The site on the late competence development protein ComFB, from Gammaproteobacteria, poses a problem of mixed chemistry. Its largely helical surface places methionine, leucine and valine side chains among glutamines, acids and bases. A binder, here a nanobody, has to cover nonpolar surface while compensating the polar groups from which it displaces water. All structures and binding effects described here come from computation, and none has been measured.

The target sequence is: MKLNDDIHNYYEHLVVDHIQALGLHQRFDDEFLADLCCLVLNQLPPRYIRYEVDMAFFLSADKRMEMDMQVQDAVDKGVKFLEKRRADERDAKD

The starting nanobody is: QVQLQESGGGLVQPGGSLRLSCAASGFTFSDESMNWVRQAPEKGLEWVSAIYSVGNLTYYKDSVKGRFTVSRDNAKNTLYLQMNSLKPEDAAQYYCAKGNYTPGGPEFYRGQGTQVTVSS

Residues are numbered sequentially along each chain, without an antibody numbering scheme. Every edit is in the nanobody, and each candidate is compared with its parent, the best design up to that point.

The first candidate combines Ala50Thr, Tyr52Gln and Tyr59Met in CDR2. In the parent, Ala50 grazes target Gln72 and Tyr59 rests on target Ala21, while Tyr52 hydrogen-bonds to target His18 and lies against Leu22, Gln72 and Asp76. Predicted binding is reduced. No reliable pose emerges, so the loss of aromatic surface is only a possible explanation.

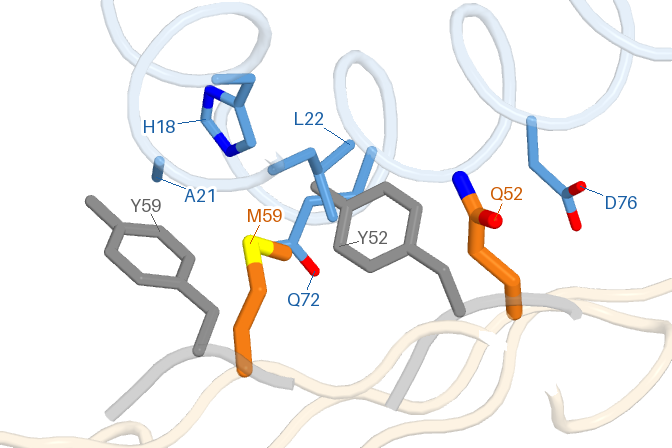
Tyr52Gln and Tyr59Met, with old side chains in gray, new ones in orange and target His18, Ala21, Leu22, Gln72 and Asp76 in blue. Only one of the repeated predictions is pictured each time, with dashes for its possible hydrogen bonds; a bond that most other predictions lack is treated as absent in the text.

Ser33Ala, Asn100Gln and Phe108Leu come next. Ser33 in CDR1 contacts target Gln72 and hydrogen-bonds to Asp76 through both backbone and side chain. In CDR3, Asn100 brushes target Gln70, and Phe108 covers target Met65, Glu66 and Met69. The calculation disfavors the set and leaves its placement uncertain. Removing the serine hydroxyl may contribute, but the edits cannot be separated.

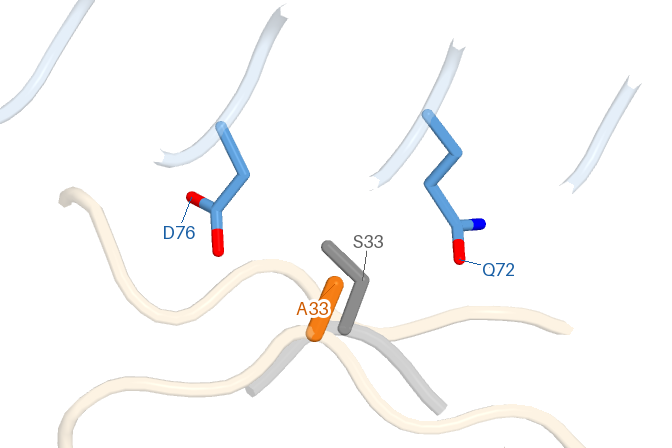
Ser33Ala beside target Gln72 and Asp76.

Tyr52Leu alone replaces the CDR2 ring that bonds to target His18 and meets Leu22, Gln72 and Asp76. The edit is expected to enhance affinity, and the candidate becomes the parent. Leucine keeps the packing partners, while nanobody Tyr59 takes over the bond to His18 and nanobody Leu57 reaches target Leu24. Nanobody Ser33 trades a hydrogen bond to target Asp76 for one to Gln72. A smaller nonpolar side chain may let these particular neighbors settle more favorably.

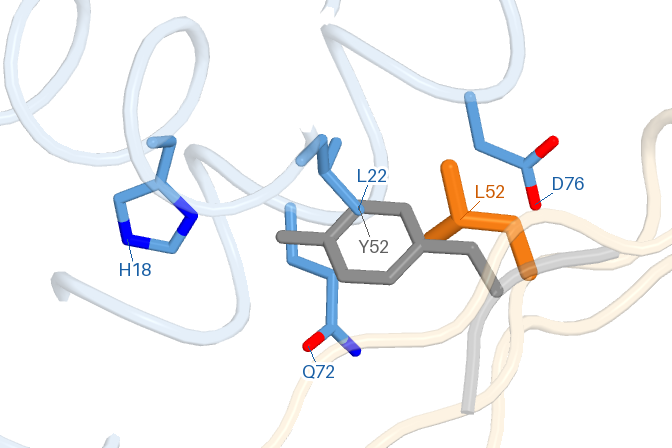
Tyr52Leu among target His18, Leu22, Gln72 and Asp76.

Leu57Tyr in CDR2 is then combined with Lys98Glu and Phe108Tyr in CDR3. Leu57 contacts target Leu24, Lys98 just reaches target Met69, and Phe108 now sits against target Asp62, Met65 and Met69. Predicted binding is greatly reduced. With no dependable model of the complex, the effects of added bulk, new hydroxyls and charge reversal remain unresolved.

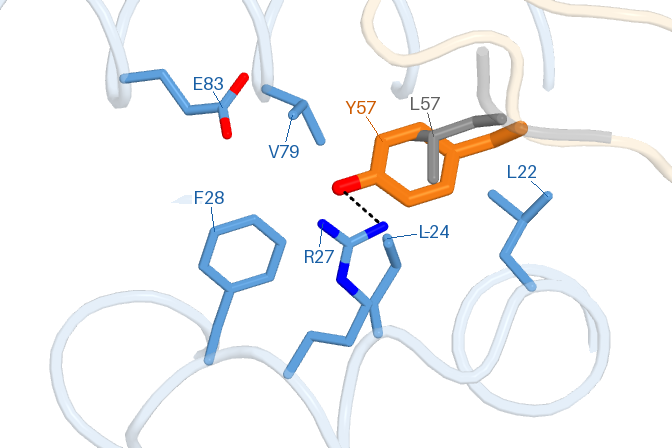
Leu57Tyr with target Leu22, Leu24, Arg27, Phe28, Val79 and Glu83.

Asp31Glu lengthens a CDR1 acid that makes marginal contact with target Lys80. Predicted binding is essentially unchanged, and the parent stays. Glutamate only skims target Asp76 and Lys80, as might be expected when the same charge is kept at the edge of an interface.

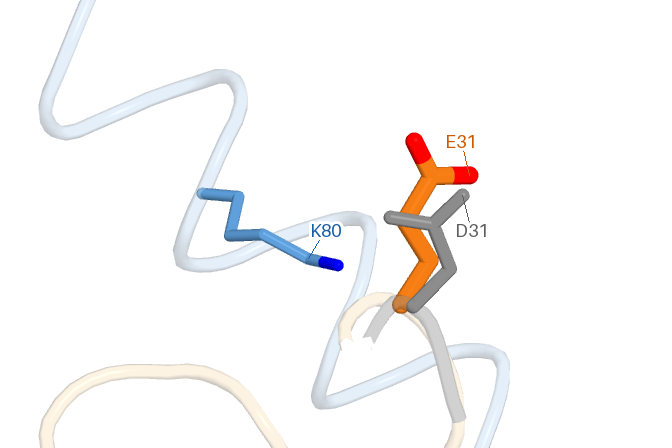
Asp31Glu near target Lys80.

Another candidate carries Tyr59Ala, Lys98Val and Asn100Phe. Tyr59 bonds to target His18 and lies against that residue, Ala21, Leu22 and Gln72, whereas Lys98 and Asn100 lightly touch target Met69 and Glu66, respectively. The combination is strongly disfavored by the calculation, which finds no convincing pose. Cutting the well-connected tyrosine back to a methyl group is a plausible cost, although the CDR3 edits could also disturb their loop.

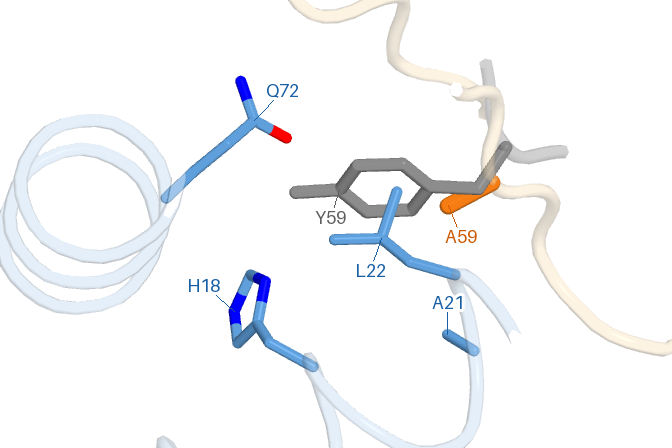
Tyr59Ala facing target His18, Ala21, Leu22 and Gln72.

Val54Tyr and Phe108Val enlarge one side chain and shrink another. Val54 in CDR2 nestles against target Asp76, Val79 and Lys80, with a backbone hydrogen bond to Asp76, and Phe108 spans target Asp62, Met65 and Met69. The calculation shows no clear preference, so neither edit is kept. Tyr54 retains the backbone bond, hydrogen-bonds to target Arg27 and Glu83 and reaches Phe28, but Val108 contacts only target Met69. A gain at one end of the site may offset a loss at the other.

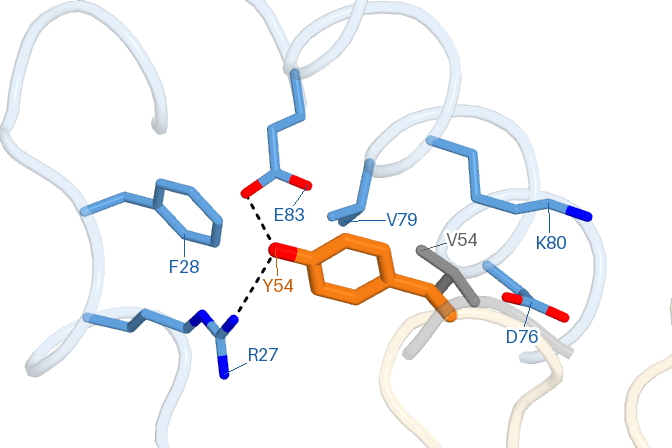
Val54Tyr with target Arg27, Phe28, Asp76, Val79, Lys80 and Glu83.

Tyr101Leu and Phe108Glu both alter CDR3. Tyr101 bonds to the backbone of target Met69 and leans on Gln70 and Asp73, while Phe108 meets target Asp62 and the two methionines. The pair is expected to reduce affinity sharply. Leu101 scarcely reaches Met69, and Glu108 has no persistent partner. A carboxylate is probably ill suited to a nonpolar patch flanked by acids, though the missing tyrosine may matter as well.

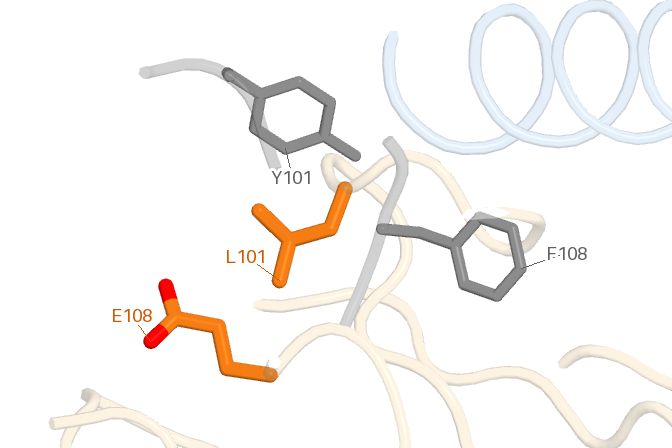
Tyr101Leu and Phe108Glu, with the parent nanobody superimposed on the new pose.

Phe108Tyr by itself adds a hydroxyl to the ring lying on target Asp62, Met65 and Met69. The edit is disfavored by the calculation. Tyrosine contacts target Glu66 and Met69 but leaves Met65, and nanobody Ser53 and Tyr101 each lose a hydrogen bond. New salt bridges from CDR1 to target Lys77 and Lys80 apparently do not compensate. The hydroxyl may be costly to bury beside methionine, shifting the ring.

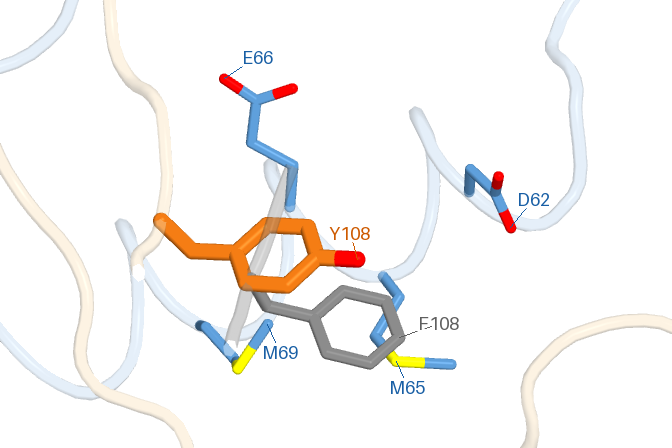
Phe108Tyr beside target Asp62, Met65, Glu66 and Met69.

Tyr59Val, Gly99Leu and Phe108Met are made together. Tyr59 engages target His18, Ala21, Leu22 and Gln72; Gly99 in CDR3 hardly meets target Met69; and Phe108 covers target Asp62, Met65 and Met69. Predicted binding is improved, and all three edits pass into the parent. Val59 gives up the His18 bond but stays on Ala21 and Leu22, Leu99 lies against target Met69 and Gln70, and Met108 holds both methionines. Nanobody Tyr101 now bonds to target Asp73. Filling the space beside Met69 with nonpolar side chains is a reasonable explanation, but no single edit can be credited.

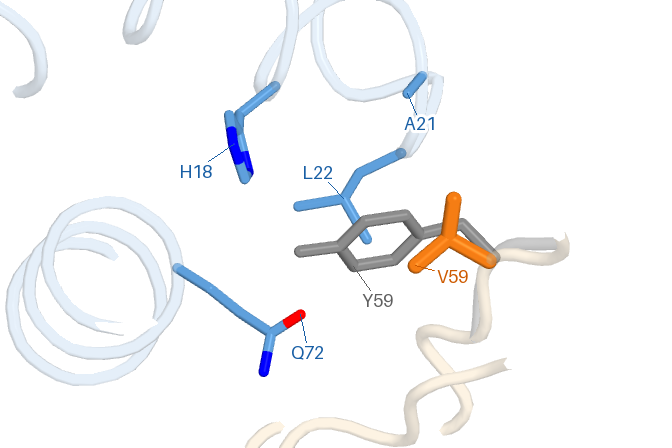
Tyr59Val facing target His18, Ala21, Leu22 and Gln72.

The next candidate joins Glu32Asn in CDR1 to Ala50His and Val54Asn in CDR2. Glu32 lies near the similarly charged target Asp73, Ala50 grazes target Gln72, and Val54 fits against target Asp76, Val79 and Lys80. The calculation strongly disfavors these edits and cannot place the nanobody with confidence. Crowding at position 50 or lost nonpolar contact at 54 could outweigh any relief of charge repulsion.

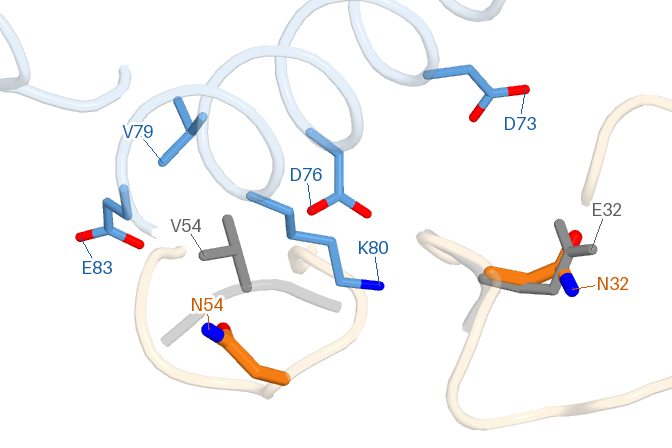
Val54Asn and Glu32Asn with target Asp73, Asp76, Val79, Lys80 and Glu83.

Gly55Arg in CDR2 and Gly104Asp in CDR3 put charges at positions that have no lasting contact with the target. The pair is favored by the calculation and is carried forward. Arg55 forms a salt bridge with target Glu83 and lies against target Arg27 despite their shared positive charge, while Asp104 still finds no regular partner. The salt bridge is the likeliest benefit, although an indirect effect of Asp104 cannot be excluded.

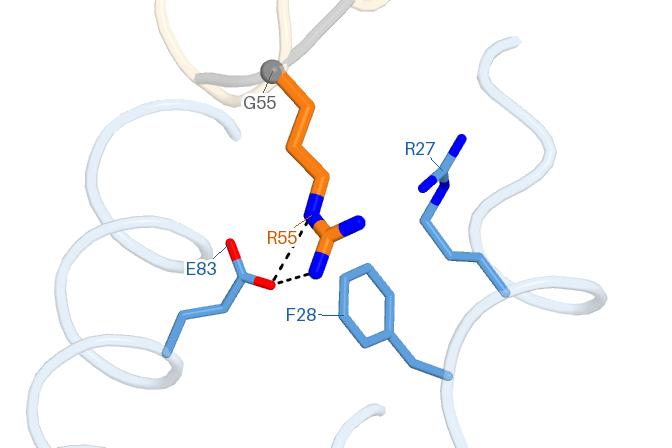
Gly55Arg near target Arg27, Phe28 and Glu83.

Ser53Arg and Ala97Thr follow. Ser53 in CDR2 hydrogen-bonds to target Asp76 and Lys80, with its backbone also bonded to Asp76, and Ala97 in CDR3 brushes target Met69. Predicted binding is much reduced. Arg53 forms a salt bridge with Asp76 and touches target Lys77, and Thr97 remains marginal, but nanobody positions 31, 53 and 54 all lose interactions with Lys80. The long arginine may disrupt a compact network that is worth more than the new ion pair.

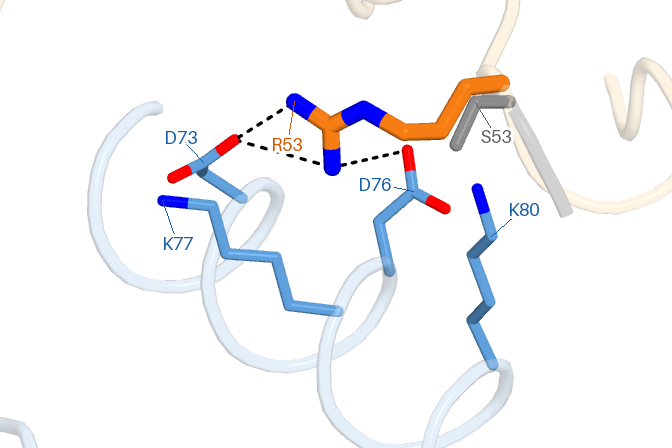
Ser53Arg among target Asp73, Asp76, Lys77 and Lys80.

Asn35Ser and Leu99Ser shorten two side chains around target Met69. Asn35 in CDR1 also bonds to target Gln72, and Leu99 extends over target Glu66 and Gln70. These edits are expected to reduce affinity. Ser35 keeps the hydrogen bond but leaves Met69, Ser99 retains only Met69, and nanobody Trp47 loses target Met65. Thinner coverage of the methionines probably accounts for the result.

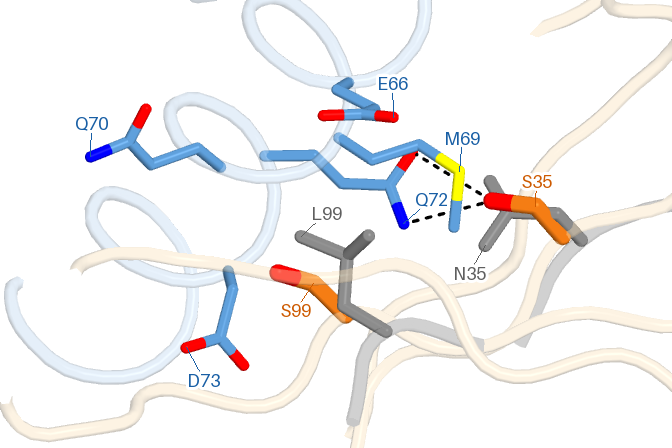
Leu99Ser and Asn35Ser with target Glu66, Met69, Gln70, Gln72 and Asp73.

Leu52Tyr restores the original residue where leucine contacts target Leu22, Gln72 and Asp76. Predicted binding is about the same, and leucine stays. Tyrosine recovers its bond to target His18 and adds Val75, so the contacts alone do not explain the tie. The earlier advantage of leucine may have depended on neighbors that have since changed, such as nanobody Tyr59.

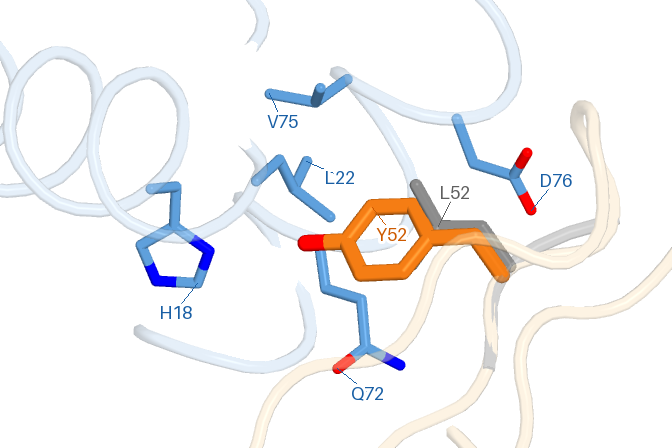
Leu52Tyr among target His18, Leu22, Gln72, Val75 and Asp76.

Ser33Asn, Ser53Phe and Ala97Met enlarge three small residues. Both serines hydrogen-bond to target Asp76, with Ser33 also meeting target Gln72 and Ser53 bonding to target Lys80; Ala97 just reaches target Met69. The candidate is heavily disfavored by the calculation. No trustworthy pose is available, but crowding around Asp76 would agree with the result for the candidate containing Ser53Arg.

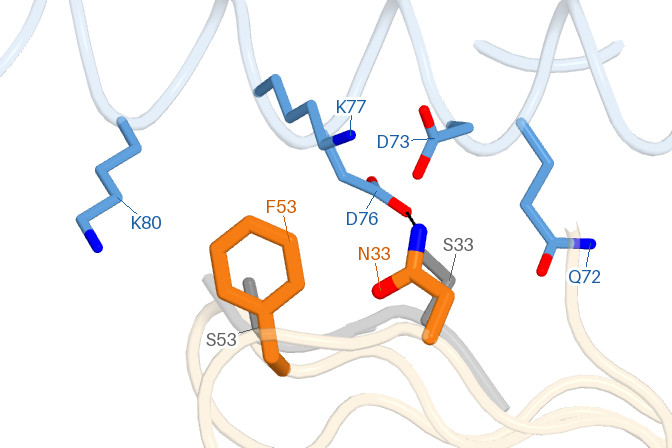
Ser53Phe and Ser33Asn with target Gln72, Asp73, Asp76, Lys77 and Lys80.

The best design overall carries Tyr52Leu, Gly55Arg, Tyr59Val, Gly99Leu, Gly104Asp and Phe108Met. Its predicted binding is greatly improved over the start, and its interface is modelled with confidence.

Its sequence is: QVQLQESGGGLVQPGGSLRLSCAASGFTFSDESMNWVRQAPEKGLEWVSAILSVRNLTVYKDSVKGRFTVSRDNAKNTLYLQMNSLKPEDAAQYYCAKLNYTPDGPEMYRGQGTQVTVSS

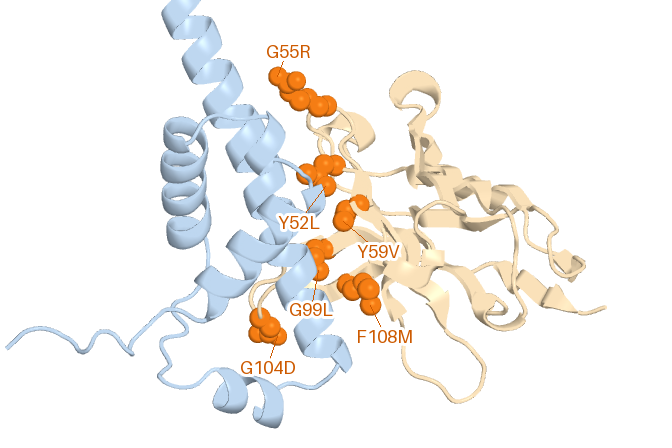
The final complex, with the target in pale blue, the nanobody in pale orange and side chains that differ from the start as orange spheres.

The predictions favor a binder that gives target Met65 and Met69 a largely nonpolar cover. Nanobody framework residues Val37, Leu45 and Trp47 meet Met65, nanobody Asn35 and Leu99 meet Met69, and Met108 spans both. At the polar center they favor compact hydrogen-bonding side chains: Ser33 and Ser53 for target Asp76, Ser53 again for target Lys80, and Asn35 for target Gln72, with the longer Tyr101 reaching target Asp73. Around this center, leucine or tyrosine at nanobody position 52 and valine at 59 suit the region of target Leu22, Val54 covers target Val79, and Arg55 offers a positive charge to target Glu83.

The predictions argue against a hydroxyl-bearing ring at nanobody position 108. Less certainly, because the evidence comes from combined edits, they also disfavor an acid there, bulky replacements for serines 33 and 53, and small polar residues at 54 and 99. An added salt bridge or hydrogen bond appears worthwhile only when the methionine cover and the network around target Asp76 and Lys80 remain intact.